The surface this nanobody covers is mostly helical, with a stretch rich in lysine and arginine lying beside a short segment near the N-terminus. It belongs to a four helix bundle protein from Bacteroidota. All structures and outcomes described here are computed predictions, not laboratory measurements.

Target sequence: MFDFEKLDVYTVVKDQNNKVIRFLNSNQEIDALLKDYWKKSSLSSVLNLAGGTGRKNTEEKKDFLISARDNIFECASILQTIKDLEWVDEILYQELYEGYEKASKMLLGMYRSYNKREYERQPVPQEENFNL

Starting nanobody: QVQLQESGGGLVQAGGSLRLSCAAAGQDDFEYNPGWFRQAPGKEREFVGTMSVGVDKTYYADSVKGRFIISRDNAKNTVYLQMNSLKPEDTAVYYCAAAMQFSKDPEEYDYWGQGTQVTVSS

Predicted structure:
């Protein structure tokens, strides 16, 4: 069992990616360059999240989370352009928007959790044996 | 960042029911998995149940499965623990907690409430 398989955020981000790929593969209206960029950003969010779980260094893990979340923001921005150009119906737009918002919040939560645990792992207070 | 506050504890007779609430306050720009733990006097803190918000699935300790139900009201930013068919051995301080990963391990929970006492009399 890979470490990323233990994360519910991985399921959320991967399922979001799958929805986007299915939508783009069946859509005839969206510009080919936008499709390519959206697919690349969506997949990159999954791969950065998965790759980060393989790092032992907490700073590296956090960097991968930042990268995954950056790609989620890019996808959300592209989705808004697609909505403004009327290339997605309202029901699917809301579904994808909510998926990106959930993913973004979960990735931020993981980033903050690594920060909190890093702080809590600082050296314990001085020894109780006080030499006068 | 996140402050958790339990409420709804009290004294109840065996066979009765209680609903605990866990209100979350603070930043709402991130998601967490809520969990419930309990600690009886002289015992270690014990897992009760958790919810994976990513896949909307709940997990329970065997000792409470079928009797306890976790639910969430996103509009109120509140998580509930419905406790049914209560037994004297359910007597404990109940804590709500938050983790960024799905876990039964209390060390994976970054935020904790102050606890609420539940006492089940024979």
């Amino acid at each position: 069992m890979f470490d990323f398989e233990k994360l519910d955020v991985y399921t959320v981000v991967k399922d979001q990616n799958n929805k986007v790929i299915r939508f783009l593969n069946s859509n005839q209206e969206i510009d080919a360059l936008l499709k390519d960029y959206w697919k690349k950003s969506s997949l990159s969010s999954v791969l950065n999240l998965a790759g980060g779980t393989g790092r032992k260094n907490t700073e590296e893990k956090k960097d991968f989370l930042i990268s995954a979340r950056d790609n989620i923001f890019e996808c959300a921005s592209i989705l808004q352009t697609i909505k403004d150009l009327e290339w997605v119906d309202e029901i699917l737009y809301q579904e994808l928007y909510e998926g990106y918002e959930k993913a973004s919040k979960m990735l931020l939560g993981m980033y903050r959790s690594y920060n909190k645990r890093e702080y809590e792992r600082q050296p314990v207070p001085q020894e109780e044996n006080f030499n006068l | 960042q996140v402050q958790l506050q339990e409420s709804g504890g009290g004294l109840v007779q065996a066979g009765g029911s209680l609903r605990l609430s866990c209100a979350a306050a603070g930043q709402d720009d991130f998601e967490y998995n809520p969990g419930w733990f309990r600690q009886a006097p002289g015992k270690e803190r014990e897992f009760v149940g958790t919810m994976s918000v990513g896949v909307d699935k709940t997990y329970y300790a065997d000792s409470v499965k079928g009797r306890f139900i976790i639910s969430r009201d996103n509009a109120k930013n509140t998580v509930y623990l419905q406790m049914n068919s209560l037994k004297p051995e359910d007597t404990a301080v109940y804590y709500c907690a938050a983790a960024m990963q799905f876990s039964k391990d209390p060390e994976e929970y970054d935020y904790w409430g102050q606890g609420t006492q539940v006492t089940v009399s024979s």

At the start, the binder's CDR1 loop lies along the target from Lys105 to Arg112, CDR2 meets target Asp8, Thr11 and Lys102, and CDR3 reaches target Leu7 and the stretch from Gly109 to Arg117. Each binder mutant is made from, and compared with, the best design so far, called the template.

## Mutant 1: D29Y/D110S

Consider D29Y/D110S, which is predicted to worsen binding. In the template, Asp29 of CDR1 forms a salt bridge with target Arg112, while Asp110 of CDR3 pairs with target Arg117 and hydrogen-bonds to Ser113. The mutant cannot be placed reliably, but removing two negative charges from opposite a basic surface is a plausible cost.

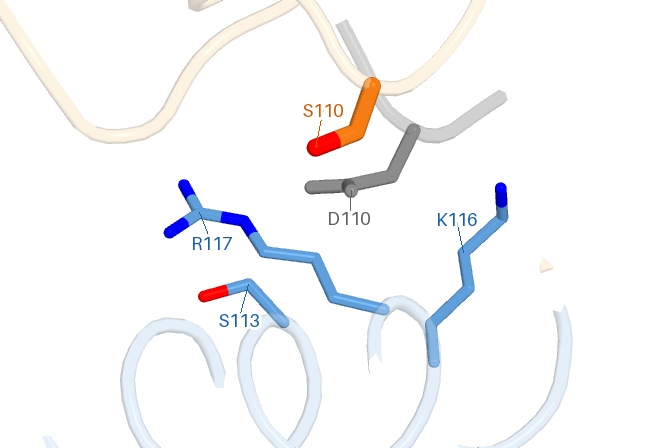
D110S, with the old side chain in gray, the new one in orange, and target Ser113, Lys116 and Arg117 in blue. Throughout, dashed lines are the polar contacts of just the one model drawn; only those that persist from model to model count as bonds in the text.

## Mutant 2: D28T/V55L

Against the target, the D28T/V55L mutant is predicted to perform better than the template. In CDR2, Val55 rests on target Thr11, and the longer leucine also reaches Asp8. In CDR1, Asp28 only grazes target Lys105, and threonine finds no lasting partner. The added packing may outweigh the loss of backbone hydrogen bonds from binder Val53 and Gly54, though neither mutation is tested alone. This becomes the template.

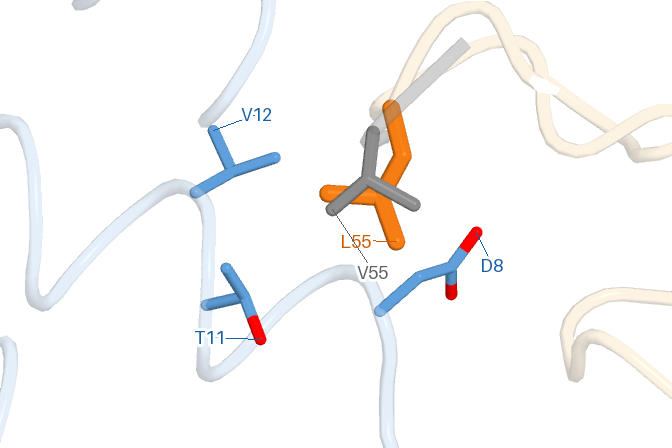
V55L beside target Asp8, Thr11 and Val12.

## Mutant 3: D29S/E31M

Carrying D29S/E31M, the nanobody is expected to be a far weaker binder than the template. Binder Asp29 pairs with target Arg112, and Glu31 lies against target Lys105 and Met106, bonding backbone to backbone with the lysine. No dependable pose emerges for the mutant. Both replacements are neutral, so CDR1 may lose its attraction to the basic helix.

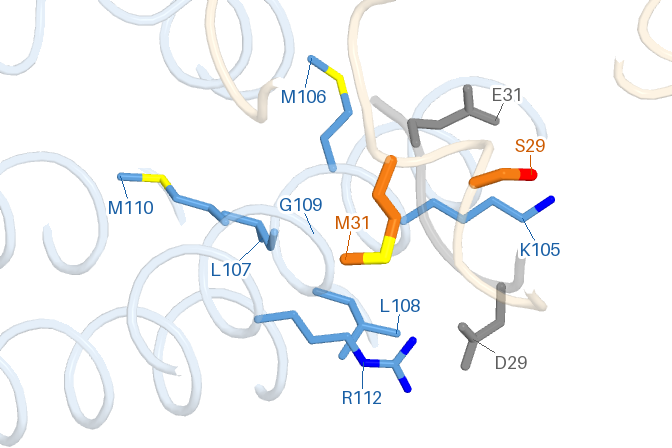
D29S/E31M laid onto the earlier design's pose, along target Lys105 through Met110 and Arg112.

## Mutant 4: F30L/L55I

Our model suggests that F30L/L55I greatly hinders recognition of the target. The template's Phe30 covers target Leu108, Gly109 and Arg112, while its Leu55 sits on target Asp8 and Thr11. The mutant's placement is uncertain. Both mutations preserve hydrophobicity, which points toward shape: one removes a flat ring and the other branches closer to the backbone.

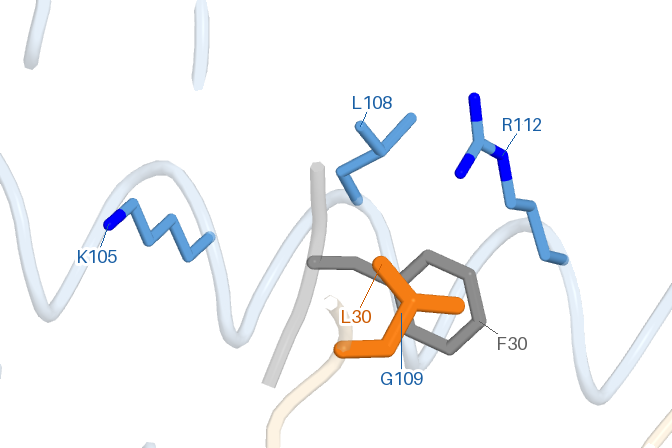
F30L near target Lys105, Leu108, Gly109 and Arg112.

## Mutant 5: F30W/D110N

Under F30W/D110N, predicted affinity for the target goes down sharply. Tryptophan may be too bulky for the spot binder Phe30 occupies over target Gly109, and asparagine cannot reproduce binder Asp110's salt bridge to target Arg117. Without a trustworthy structure, either could be responsible.

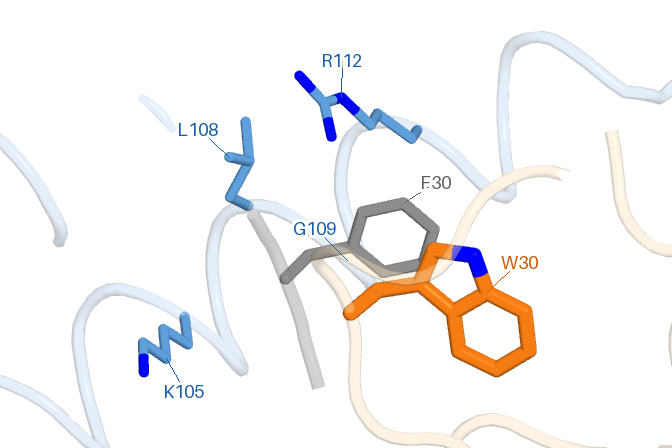
F30W near target Lys105, Leu108, Gly109 and Arg112.

## Mutant 6: G54D/M100N

The G54D/M100N mutant loses much of its predicted affinity. In the template, the Gly54 backbone hydrogen-bonds to target Lys102, and Met100 lies across target Gly109, Met110 and Ser113. The mutant settles into no clear pose. Aspartate might crowd CDR2 or repel target Asp8, and polar asparagine may suit the patch around Met110 poorly.

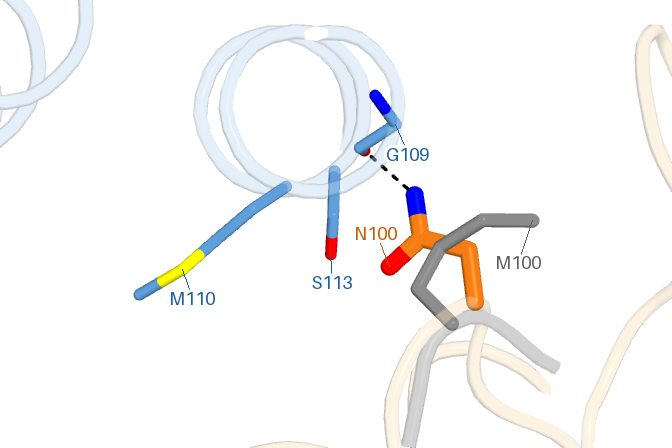
M100N facing target Gly109, Met110 and Ser113.

## Mutant 7: M100A/F102T

Consider M100A/F102T, which is predicted to improve binding greatly. Both CDR3 side chains shrink: Ala100 keeps only methionine's contact with target Met110, and Thr102 just brushes target Asp8, where phenylalanine packs in the template.

Meanwhile, binder Gln101 gains hydrogen bonds to the backbone of target Lys6 and Asp8, suggesting that smaller neighbors let it seat better. Binder Gln27 also picks up a bond to target Arg112, while binder Asn33 loses its bond to Asp8. Both mutations carry forward into the new template.

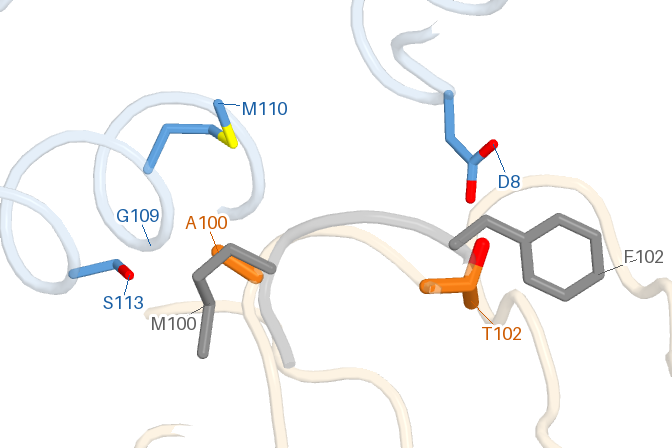
M100A/F102T with target Asp8, Gly109, Met110 and Ser113.

## Mutant 8: D29Q/L55H

In the model, D29Q/L55H performs far worse than the template. Binder His55 still touches target Asp8 and Thr11, but Gln29 gives up the salt bridge to target Arg112. The pose shifts, with binder Glu31 taking over that arginine and Phe30 moving from target Leu108 and Gly109 to Lys102 and Lys105. The lost charge or the more polar histidine could explain the drop.

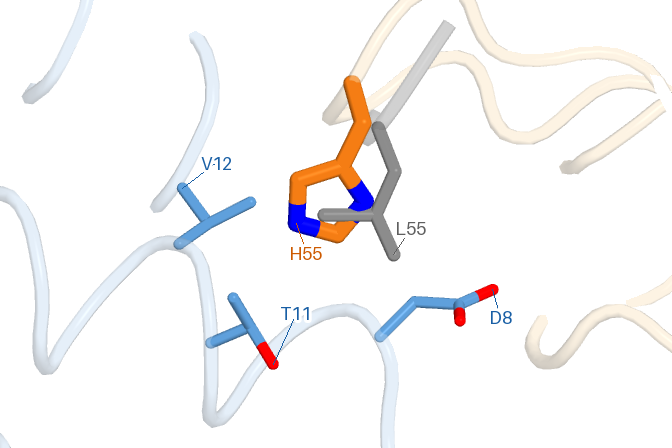
L55H beside target Asp8, Thr11 and Val12.

## Mutant 9: F30M/D110N

With F30M/D110N, the nanobody is expected to bind far more weakly than the template. Binder Met30 touches the same residues as phenylalanine. Binder Asn110 stays against target Ser113 and Lys116 but loses the hydrogen bond to Ser113 and the salt bridge to Arg117. Those are the most visible losses, although the missing ring may also matter.

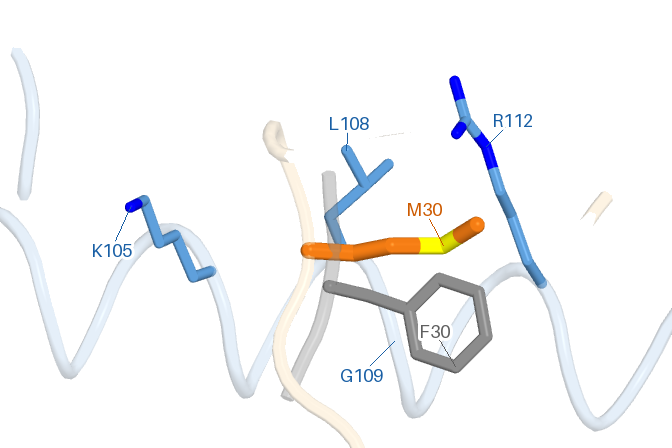
F30M near target Lys105, Leu108, Gly109 and Arg112.

## Mutant 10: Q101E/E107W

Our model suggests that Q101E/E107W strongly hinders recognition. Binder Glu101 still hydrogen-bonds to the target backbone, at Asp8 and Val9 instead of Lys6 and Asp8, but its side-chain bond to Asp8 gives way to a close approach of two negative charges. Repulsion is a likely cause, since binder position 107 only skims target Arg117 with either residue.

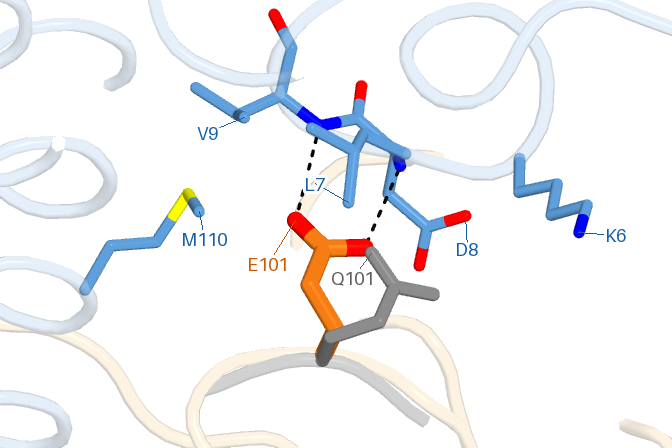
Q101E among target Lys6, Leu7, Asp8, Val9 and Met110.

## Mutant 11: D29N/G54S

Under D29N/G54S, computed affinity goes down. Binder Asn29 loses the salt bridge to target Arg112 and hardly reaches Lys105 and Leu108. Binder Ser54 leans on target Lys102 and Met106, in place of glycine's backbone hydrogen bond to that lysine. The new packing apparently fails to repay the lost polar interactions.

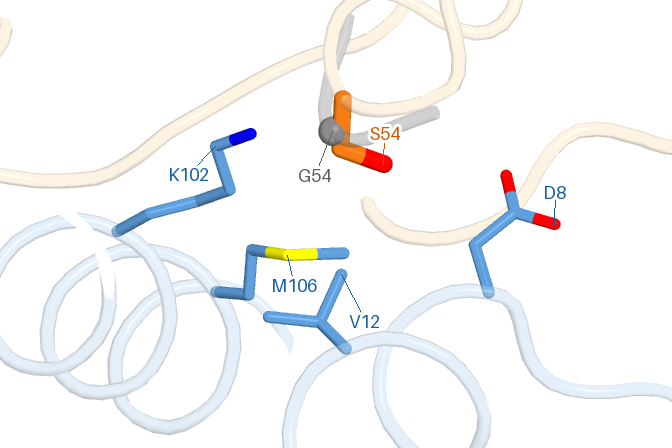
G54S with target Asp8, Val12, Lys102 and Met106.

## Mutant 12: A100Y/D110W

The A100Y/D110W mutant loses a great deal of predicted affinity. Binder Tyr100 reaches beyond target Met110 to Leu7 and Ser113, while binder Trp110 keeps its packing but forfeits the bonds to target Ser113 and Arg117. The pose shifts, bringing binder Arg45 onto target Pro125 and breaking binder Glu108's backbone bond to Arg117. The large rings seem to displace a better polar arrangement.

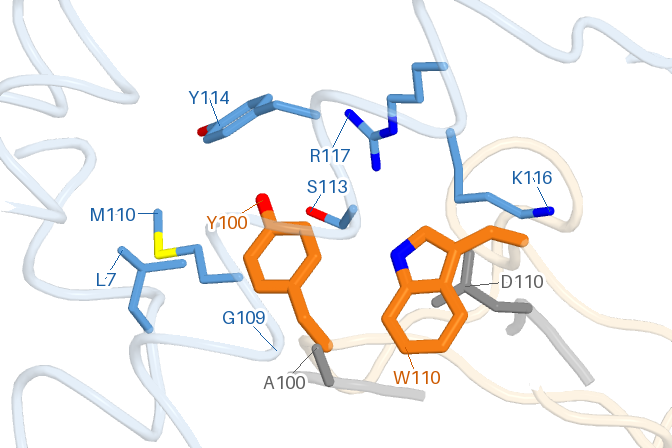
A100Y/D110W with target residues including Leu7, Met110, Ser113, Lys116 and Arg117.

## Mutant 13: T28D/F30Y

Consider T28D/F30Y, which is predicted to improve binding. The pose shifts, and the binder's restored Asp28 forms a salt bridge with target Lys105, which threonine only grazes. Binder Tyr30 leaves phenylalanine's site for target Lys102 and Lys105, and binder Glu31 moves in to cover target Leu108 and Gly109 and pair with Arg112.

In exchange, binder Gln27 and Asp29 release Arg112, and Glu31 loses its backbone bond to Lys105. Pairing acids with both basic residues may explain the gain, though neither mutation earns the credit alone. This is the new template.

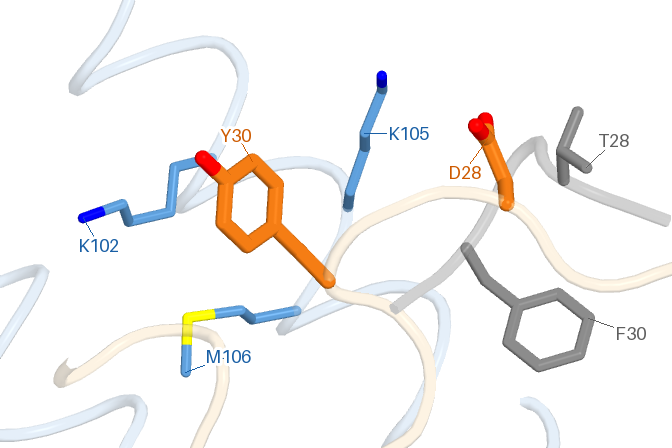
T28D/F30Y near target Lys102, Lys105 and Met106, with the old binder laid onto the new pose.

## Mutant 14: Y32F/L55V

Against the target, Y32F/L55V is predicted to perform worse than the template. Binder position 32 goes from marginal contact to nothing steady, and Val55 still meets target Asp8 and Thr11. The cost may be indirect, because binder Asp28 loses its salt bridge to target Lys105 and Glu31 lifts off target Leu108 and Gly109.

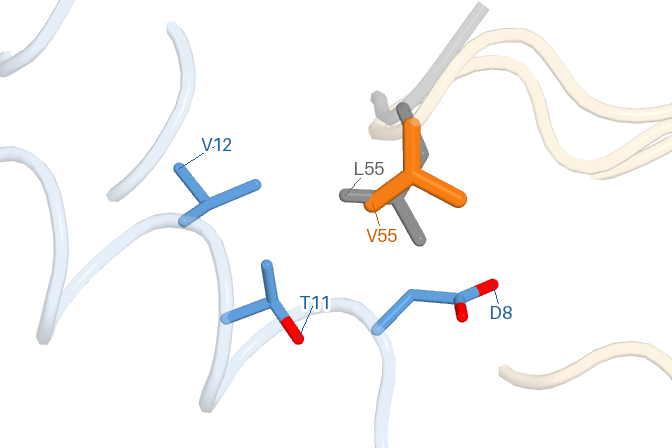
L55V beside target Asp8, Thr11 and Val12.

## Mutant 15: E31D/E108D

Carrying E31D/E108D, the nanobody is expected to be a weaker binder than the template. Each acid keeps its charge but is a carbon shorter. Binder Asp31 loses the salt bridge to target Arg112, and binder Asp108 keeps only its backbone bond to target Arg117. Binder Asp29 reclaims Arg112 as Asp28 leaves target Lys105. Reach appears to matter alongside charge.

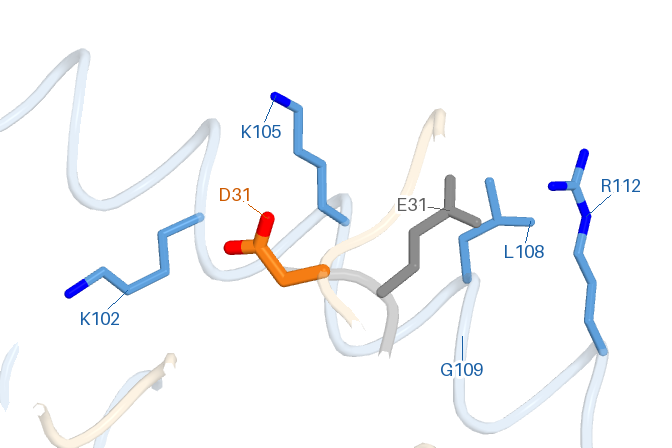
E31D with target Lys102, Lys105, Leu108, Gly109 and Arg112.

## Mutant 16: E31K/L55I

Our model suggests that E31K/L55I severely hinders recognition. Binder Lys31 touches only target Lys105, losing Leu108, Gly109 and the Arg112 salt bridge. Binder Ile55 keeps leucine's partners, although a hydrogen bond from the template's Thr102 to target Asp8 disappears. Placing a positive charge against a basic helix is probably the larger problem.

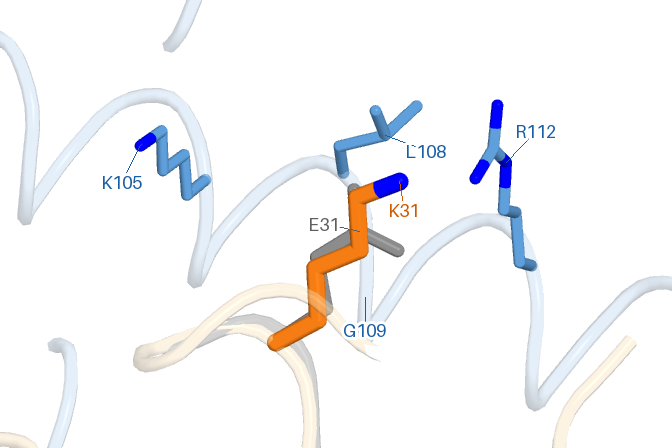
E31K facing target Lys105, Leu108, Gly109 and Arg112.

## Mutant 17: S52N/T102L

Under S52N/T102L, predicted affinity falls steeply. The template's Ser52 and Thr102 both hydrogen-bond to target Asp8, from CDR2 and CDR3 respectively. The mutant's position is unresolved, but leucine has no hydroxyl to offer, and asparagine may be too long to stand in for serine.

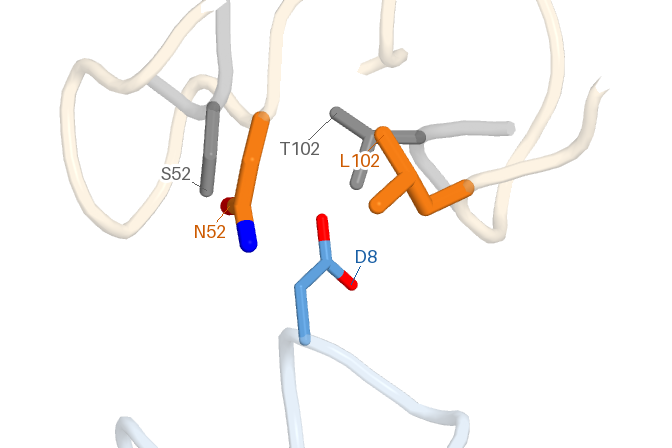
S52N/T102L around target Asp8.

## Mutant 18: E31Q/Q101A

The E31Q/Q101A mutant loses much of its computed affinity. Binder Gln31 keeps its packing but holds target Arg112 with a hydrogen bond instead of a salt bridge. Binder Ala101 loses glutamine's bonds to target Lys6 and Asp8 and scarcely reaches that segment. Binder Asp28 also releases target Lys105, and a new backbone bond from binder Asp110 to target Lys116 seemingly cannot compensate.

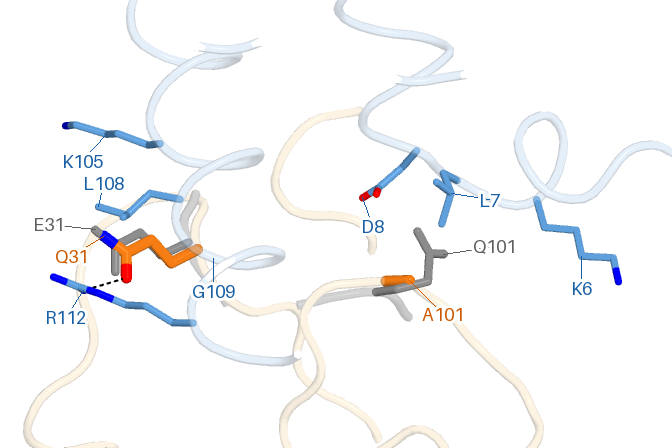
E31Q/Q101A with target Lys6, Leu7, Asp8, Lys105, Leu108, Gly109 and Arg112.

## What this target wants

The best design overall is mutant 13, which differs from the start by F30Y/V55L/M100A/F102T. It is predicted to bind far better than the start, and its interface is modelled with confidence.

Final sequence: QVQLQESGGGLVQAGGSLRLSCAAAGQDDYEYNPGWFRQAPGKEREFVGTMSVGLDKTYYADSVKGRFIISRDNAKNTVYLQMNSLKPEDTAVYYCAAAAQTSKDPEEYDYWGQGTQVTVSS

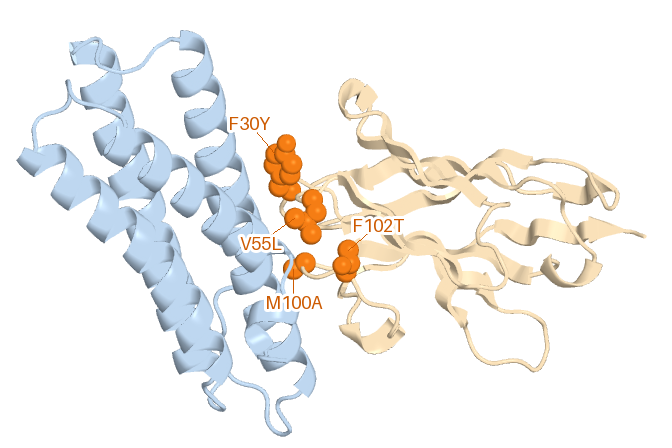
The whole final complex, with the target pale blue, the binder pale orange, and side chains that differ from the start as orange spheres.

The predictions favor acidic side chains that reach the target's basic helix: binder Asp28 for target Lys105, Glu31 for target Arg112, and binder Glu108 and Asp110 for target Arg117. Aromatic rings add packing, with binder Tyr30 on target Lys102 and Lys105, and binder Tyr111 on target Lys116.

Around target Asp8, they favor neutral hydrogen-bond donors, namely the binder's Ser52, Gln101 and Thr102. Nearby, the preferred binder has leucine at 55 against target Thr11, glycine at 54 bonding to target Lys102, and a small alanine at 100 over target Gly109 and Met110.

Because the mutations come in pairs, these single-position preferences remain inferences. With that caution, the predictions argue against neutralizing, shortening or reversing the binder's salt-bridging acids, adding negative charge beside target Asp8, removing the donors around it, or putting large rings at binder positions 100 and 110.